The target was a CARDB domain-containing protein from a Euryarchaeota archaeon.

Target sequence: MAPPPGIGVPSTGTILLTLENPTSAEETVRILIDDSEVAKLTIPAGATQRASLPIGISAGPATPTSLEAVTAGGKRLQQSVTLVPGGAVPVSLRLE

Starting antibody Fv, numbered sequentially along each chain: VH: EVQLVESGAEVKKPGSSVKVSCKASGGTLSNYGITWVRQAPGQGLEWVGGFFPIRGSTNYAQKFQGRVTITADESTSTAYMELTSLTSEDTAVYYCARVDILMPFAFDPWGQGTLVTVSS VL: DIQLTQSPSSLSASVGDRVTITCQASQDIGGFLNWYQQKPGKAPNLLIYDASRLQTGVPSRFRGSGSGTDFTFTISSLQPEDIATYYCQQGYLPPYTFGQGTRLEIK

Predicted complex (target, then binder):
């Protein structure tokens, strides 16, 4: 099935994620945007991982968005952000 | 290892359109973004736009807004860039590149480039 | 749009020299800066991502540093195969702009 030609989504908001693992163990973390997994990453003990997450958003001035980091052990860190077209929202999460 | 192979060189008249393809082999485009970067003869690199995997988002540099459309076909692992209303200023090599959100947002690998020449 | 200004625009150096190229962003971009090498007639090749992380397979003589607005790219001991143009690129916000490039030649 061929993709529809010539149609682009006009609006993007970006989450700039910094995820710190200050623990003594490697952590595997799933990143969810509005409950959908968009990335899975492994962060060594004591390390910091960055990610740039450009997200398609609807026309309009603001889009509420849920960002969640979930560890293999089930710990959940959640942050609500508001995305605007062409904007970036820095988010810092620290595993404990 | 993923390789990106672009379509062949094109010679176009002013006012026409061009559509360049970028096919991934040895892997898929799923979970990655695709971006297009052009380079006019003797000039630097200029970002054109991209198609990104989170909700199929797209973004284009302002100077191309309204003239460029970037799409992707996951079933064939092929991305496309169409540029309309061509002028001689659009003469350039057009590169596609894979985008990795975890690097963060570096471009690797790149296609071999597609030369588009716009002349009367 | 985020402007990236590289310095110098071109330079010549001898094999074995330490080479330094800078990239200045028009706003704070954290560490979201990448460096590419482009040889004549070829596509760019990623060297350094996330300001300072070396891409797999890239020789350790290449280094990057910096954050915020001021970034530095260094070749510790220049080799003949390092003749190329070098570009910085920001991954902070679209449009994902490039610096104007720095042409490096060997004396």
């Amino acid at each position: 099935m061929a993709p529809p030609p010539g149609i682009g989504v006009p609006s993007t908001g970006t989450i700039l994620l910094t995820l710190e693992n200050p623990t003594s163990a490697e952590e595997t973390v799933r990143i969810l945007i509005d409950d959908s997994e968009v990335a899975k990453l492994t962060i060594p003990a004591g390390a910091t991982q960055r990610a740039s997450l450009p997200i398609g958003i609807s026309a309009g001035p603001a889009t509420p968005t849920s960002l969640e980091a979930v560890t293999a052990g089930g710990k959940r860190l959640q942050q609500s952000v508001t995305l605007v077209p062409g904007g970036a929202v820095p988010v810092s999460l620290r595993l404990e | 290892e993923v390789q990106l192979v672009e379509s062949g060189a094109e010679v176009k008249k002013p006012g026409s359109s061009v559509k360049v393809s970028c096919k991934a082999s040895g892997g898929t485009l799923s979970n990655y973004g695709i971006t297009w970067v052009r380079q006019a003869p003797g000039q630097g690199l200029e970002w054109v736009g991209g198609f990104f995997p989170i909700r199929g988002s797209t973004n284009y540099a302002q100077k191309f807004q309204g003239r460029v459309t970037i799409t992707a076909d996951e079933s064939t692992s092929t991305a496309y860039m169409e540029l309309t209303s061509l002028t001689s200023e659009d003469t350039a090599v057009y590169y596609c590149a894979r985008v990795d959100i975890l690097m963060p947002f570096a471009f690797d690998p790149w296609g071999q480039g597609t030369l588009v020449t716009v002349s009367s | 749009d985020i402007q990236l200004t590289q310095s110098p625009s071109s330079l010549s150096a001898s094999v074995g020299d330490r080479v330094t190229i800078t990239c200045q962003a028009s706003q704070d971009i954290g560490g979201f800066l990448n460096w590419y090498q482009q040889k004549p007639g070829k596509a760019p090749n990623l060297l350094i991502y996330d300001a300072s992380r070396l891409q797999t397979g890239v020789p350790s003589r290449f280094r990057g540093s910096g954050s915020g607005t001021d970034f530095t790219f260094t070749i510790s001991s220049l080799q003949p195969e390092d003749i190329a143009t070098y570009y910085c690129q920001q991954g902070y916000l679209p449009p994902y702009t490039f610096g104007q490039g720095t042409r490096l030649e060997i004396k």

All structures and binding effects described here were computed rather than measured.

## Heavy Ile54Pro

Proline replaced heavy Ile54 in CDR-H2, which lay against target Val38, Leu53 and Ile55 and shared a backbone hydrogen bond with Gly56. The mutant ranked level with the parent, the best design so far, and was not kept. Of those contacts, proline retained only Val38, suggesting that the others contributed little or were compensated.

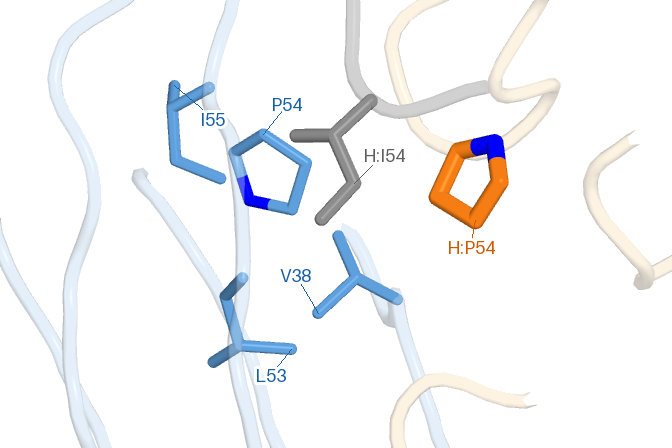
Heavy Ile54Pro, with the old side chain gray, the new one orange, and target Val38, Leu53, Pro54 and Ile55 blue. In every panel, a dashed line is a polar contact in that particular model; the discussion ignores those that don't recur across predictions.

## Heavy Arg55Tyr/light Asp50Glu

Both edited residues formed salt bridges, heavy Arg55 with target Asp34 and light Asp50 in CDR-L2 with target Arg50. The pair came out behind in the prediction. Light Glu50 kept its bridge, while heavy Tyr55 instead touched target Ile33 and Ile55, and the binder shifted position. Losing the Asp34 bridge was a plausible cause, although neither edit was tested alone.

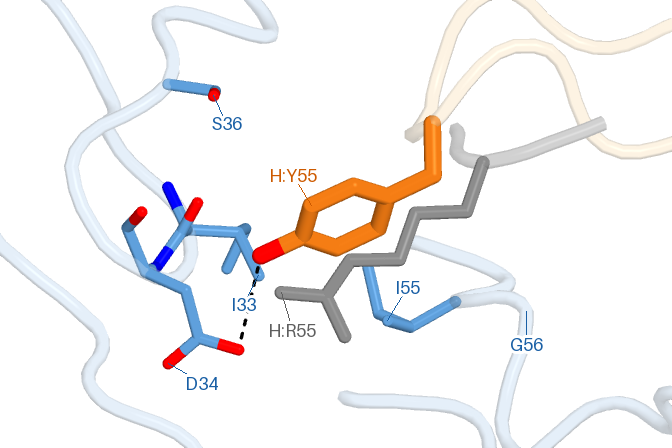
Heavy Arg55Tyr with target Ile33, Asp34 and Ile55.

## Heavy Ser57Ala

Alanine replaced heavy Ser57 in CDR-H2, which touched target Ile55 and hydrogen-bonded to the Pro54 backbone. The edit was computed to be neutral and was not retained. Alanine kept only the Ile55 contact, so the hydrogen bond appeared dispensable.

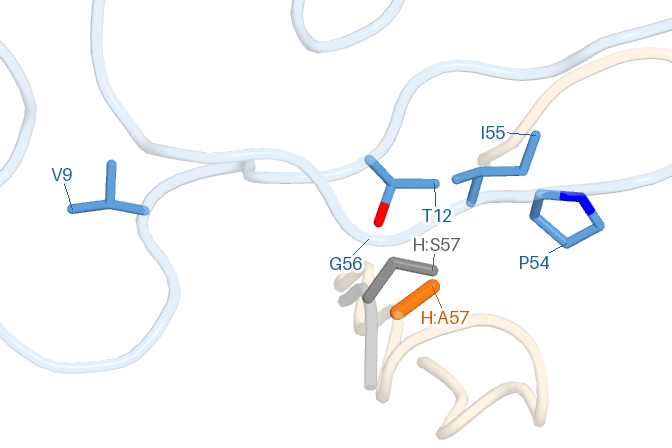
Heavy Ser57Ala with target Pro54 and Ile55.

## Heavy Ile101Met

Heavy Ile101 in CDR-H3 rested on target Leu53 and paired backbone to backbone with Ser52. With methionine there, the mutant ranked better and became the parent. Methionine preserved both contacts and also reached target Pro54, probably because its longer, flexible side chain covered more of this nonpolar surface.

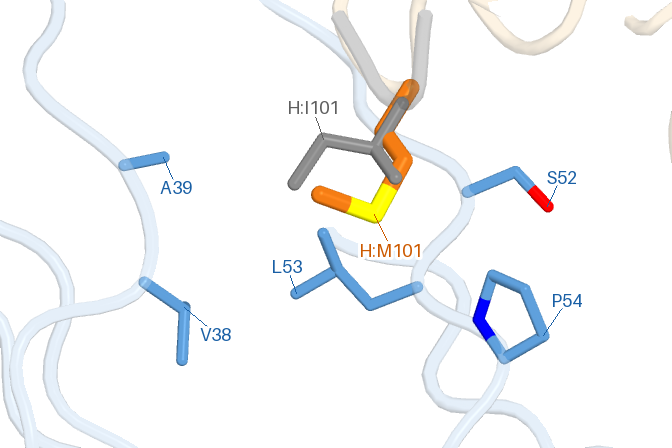
Heavy Ile101Met with target Ser52, Leu53 and Pro54.

## Heavy Met101Thr

Heavy Met101, spanning target Leu53 and Pro54, was changed to threonine. This mutant scored below the parent. The backbone bond and the Leu53 contact survived, but the shorter, more polar side chain no longer reached Pro54, which likely explained the decline.

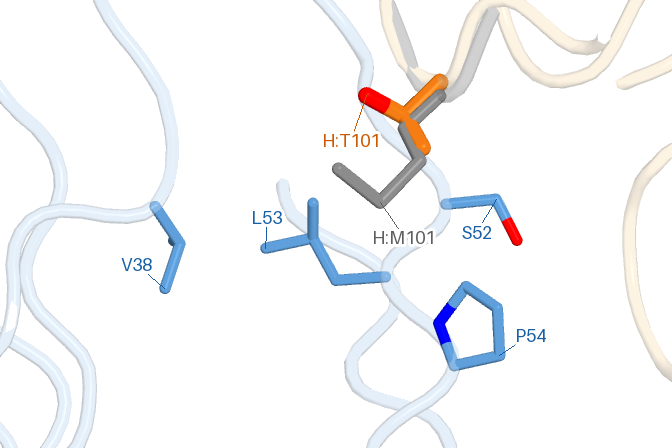
Heavy Met101Thr with target Ser52, Leu53 and Pro54.

## Light Gly30Asp/Leu93Lys

Before these edits, light Gly30 in CDR-L1 had no stable contact, and light Leu93 in CDR-L3 touched target Ala88. The pair came out ahead in the prediction and was carried forward. Light Asp30 formed a salt bridge with target Arg50, while light Lys93 kept the Ala88 contact and hydrogen-bonded to the target Gly86 backbone. Light Tyr92 also gained contacts with target Ser52 and Ala88. The added polar interactions probably helped, but the two edits could not be credited separately.

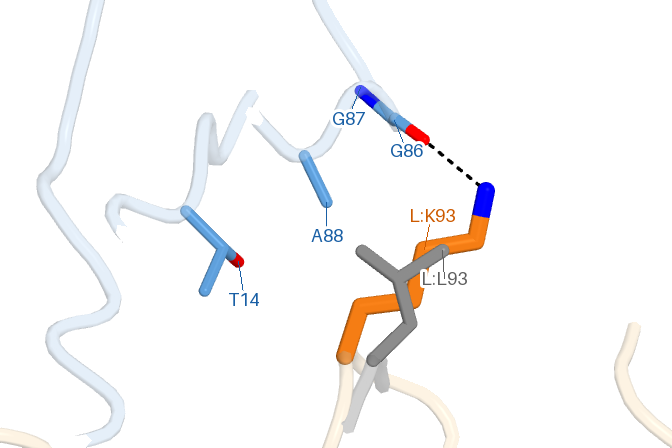
Light Leu93Lys with target Gly86, Gly87 and Ala88.

## Light Tyr92Asp

Aspartate replaced light Tyr92 in CDR-L3, which covered target Leu16 and Ala88 and bonded through its backbone to Ser52. The edit was computed to be unfavorable. Aspartate only grazed these residues, as expected of a short, charged side chain facing a largely nonpolar patch.

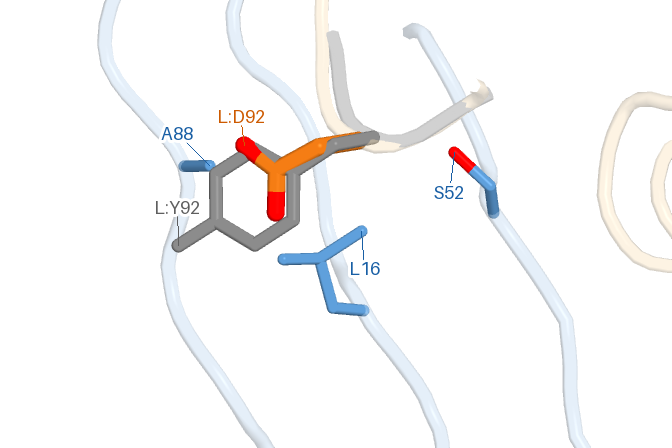
Light Tyr92Asp with target Leu16, Ser52 and Ala88.

## Light Phe32Leu

Light Phe32 in CDR-L1 sat against target Leu16, Arg50 and Ser52. Its leucine mutant ranked worse. Only the Arg50 contact remained, suggesting that the broad aromatic ring was needed to span all three residues.

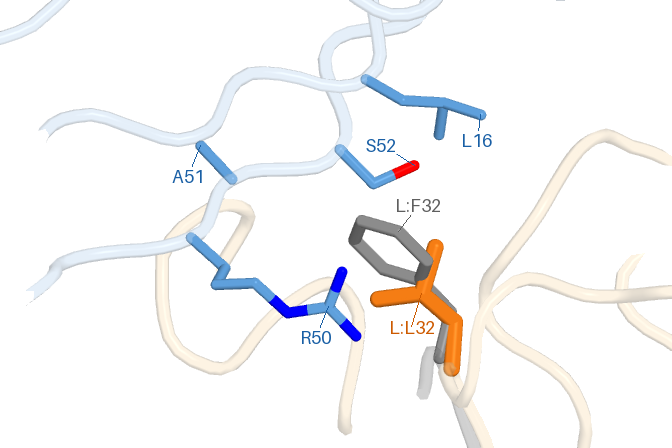
Light Phe32Leu with target Leu16, Arg50 and Ser52.

## Heavy Ile54Ser/light Tyr92Phe

These edits altered heavy Ile54, which contacted target Val38, Leu53, Ile55 and Gly56, and light Tyr92, which contacted target Leu16, Ser52 and Ala88. The mutant scored about even, and the parent stayed. Heavy Ser54 touched target Val38 and hydrogen-bonded to the Pro54 backbone, while light Phe92 reproduced the tyrosine's contacts. The tyrosine hydroxyl seemed unnecessary, although the edits could have offset each other.

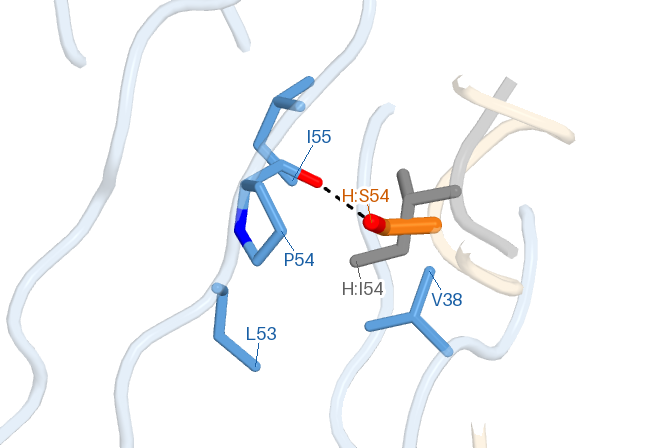
Heavy Ile54Ser with target Val38, Leu53, Pro54 and Ile55.

## Heavy Ser57Arg/light Phe32Gly

In this parent, heavy Ser57 hydrogen-bonded to target Thr12 and touched Ile55, while light Phe32 spanned target Leu16, Arg50 and Ser52. The double mutant came out far behind in the prediction. Heavy Arg57 found no lasting partner, and light Gly32 only brushed target Arg50. Removing the ring probably contributed, given the leucine result, but the arginine's share was unresolved.

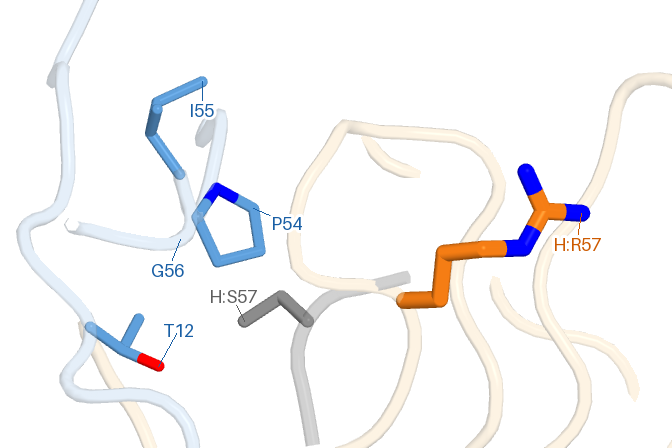
Heavy Ser57Arg with target Thr12 and Ile55.

## Heavy Phe105Tyr

This edit added a hydroxyl to heavy Phe105, a CDR-H3 residue lying on target Ser52 and Pro54. The mutant ranked worse. Its contacts were unchanged and did not explain the result, though partly burying a polar group may have carried a cost.

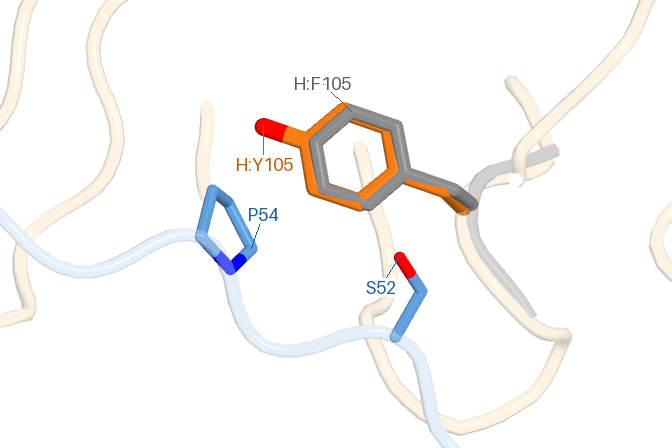
Heavy Phe105Tyr with target Ser52 and Pro54.

## Heavy Ser57Gly/light Tyr96Val

Heavy Ser57 contacted target Thr12 and Ile55, whereas light Tyr96 in CDR-L3 only skimmed target Thr14 and Pro54. Their joint replacement was computed to be unfavorable. Heavy Gly57 made marginal contacts and light Val96 no steady ones. A looser loop or lost aromatic support could each have been responsible.

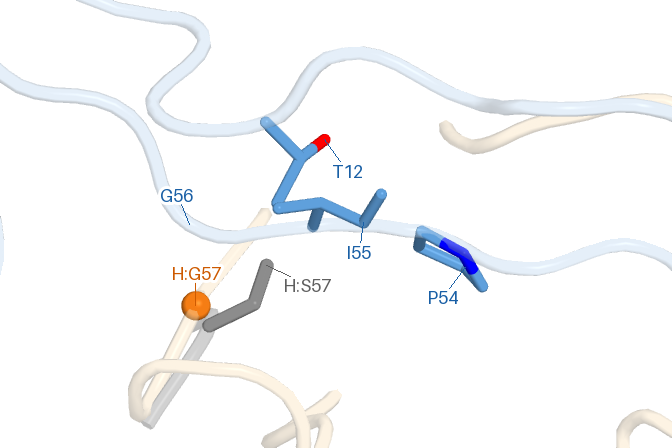
Heavy Ser57Gly with target Thr12, Ile55 and Gly56.

## Light Tyr92Leu

Leucine replaced light Tyr92, whose side chain touched target Leu16 and Ala88. The mutant scored below the parent. Leucine kept Leu16 and the backbone bond to target Ser52 but lost Ala88, suggesting that this site rewarded the reach of a ring as well as hydrophobicity.

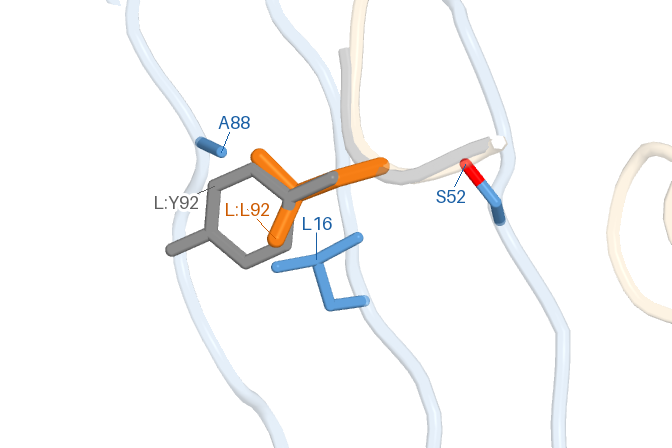
Light Tyr92Leu with target Leu16, Ser52 and Ala88.

## Heavy Met101Phe

Phenylalanine replaced heavy Met101 over target Ser52, Leu53 and Pro54. The ranking was essentially unchanged, and methionine was kept. The ring made the same contacts, although heavy Leu102 lost target Leu41 and light Tyr92 lost its bond to target Ser52. Either large nonpolar side chain apparently suited this position.

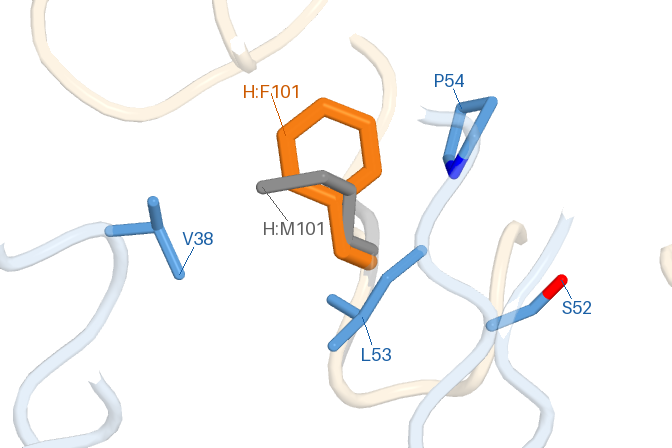
Heavy Met101Phe with target Ser52, Leu53 and Pro54.

## Heavy Phe105Pro

Heavy Phe105, against target Ser52 and Pro54, was changed to proline. In the prediction, this mutant came out behind. Proline touched only Ser52, and heavy Met101 lost both its backbone bond to that residue and its contact with target Leu53. The constrained proline backbone probably distorted CDR-H3.

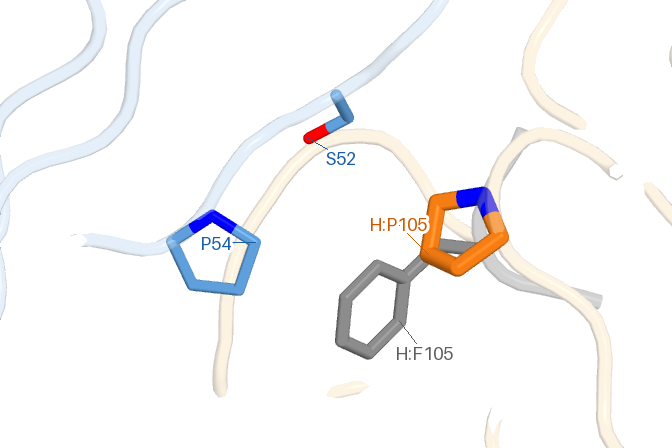
Heavy Phe105Pro with target Ser52 and Pro54.

## Light Phe32Glu

Glutamate replaced light Phe32 beside target Leu16, Arg50 and Ser52. The mutant ranked far worse. It formed a salt bridge with Arg50 but lost the ring's packing, and hydrogen bonds from light Arg53 and Tyr92 to the target disappeared. With light Asp30 and Asp50 already engaging that arginine, another acid probably offered little compensation.

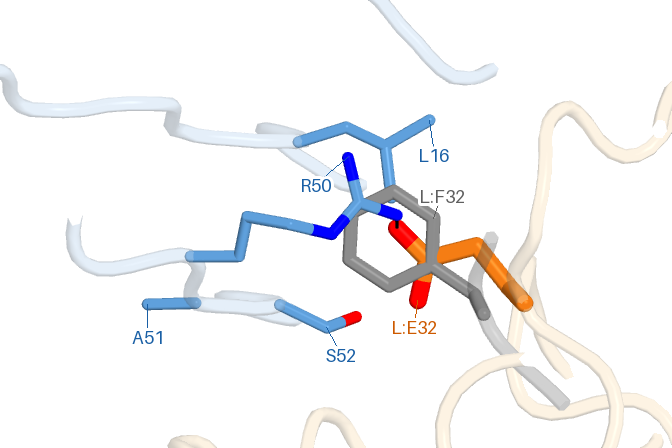
Light Phe32Glu with target Leu16, Arg50 and Ser52.

## Heavy Phe105Leu

Leucine replaced heavy Phe105 on target Ser52 and Pro54. This mutant scored above the parent and was adopted. Leucine kept both contacts, while light Tyr92 lost its backbone bond to target Ser52. The contacts did not explain the gain, but a smaller nonpolar side chain may have fitted more easily without constraining the backbone as proline does.

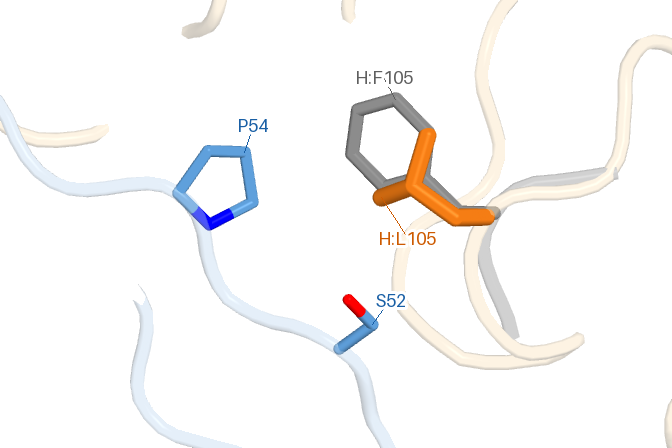
Heavy Phe105Leu with target Ser52 and Pro54.

## Final design and target preferences

The best design combined heavy Ile101Met/Phe105Leu with light Gly30Asp/Leu93Lys. It ranked far better than the starting Fv, and its interface was predicted with confidence.

Final sequence: VH: EVQLVESGAEVKKPGSSVKVSCKASGGTLSNYGITWVRQAPGQGLEWVGGFFPIRGSTNYAQKFQGRVTITADESTSTAYMELTSLTSEDTAVYYCARVDMLMPLAFDPWGQGTLVTVSS VL: DIQLTQSPSSLSASVGDRVTITCQASQDIDGFLNWYQQKPGKAPNLLIYDASRLQTGVPSRFRGSGSGTDFTFTISSLQPEDIATYYCQQGYKPPYTFGQGTRLEIK

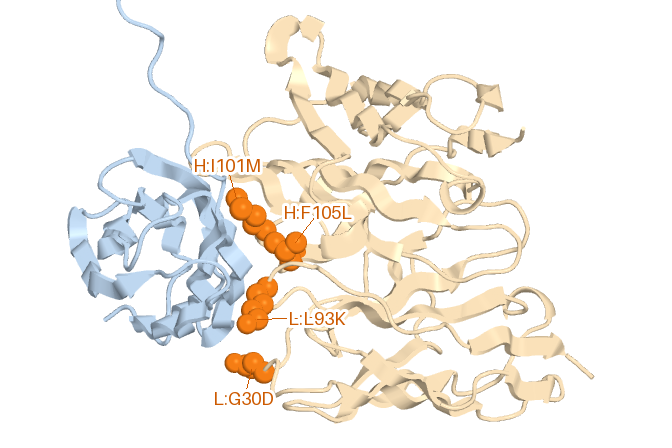
The final complex, with the target pale blue, the binder pale orange, and side chains that differ from the start as orange spheres.

The predictions favored nonpolar coverage of the target strand from Arg50 to Pro54 and of nearby Leu16. This meant methionine or phenylalanine at heavy 101, leucine at heavy 105, phenylalanine at light 32 and an aromatic ring at light 92. Around that core, the favored designs had acids at light 30 and 50 facing target Arg50, heavy Arg55 facing target Asp34, and light Lys93 reaching target Gly86, although these were tested only in paired edits. Heavy 54 appeared tolerant, and heavy 57 accepted alanine.

The predictions disfavored threonine at heavy 101, tyrosine or proline at heavy 105, and loss of the ring at light 92. Above all, they disfavored giving up the ring at light 32, even in exchange for a salt bridge.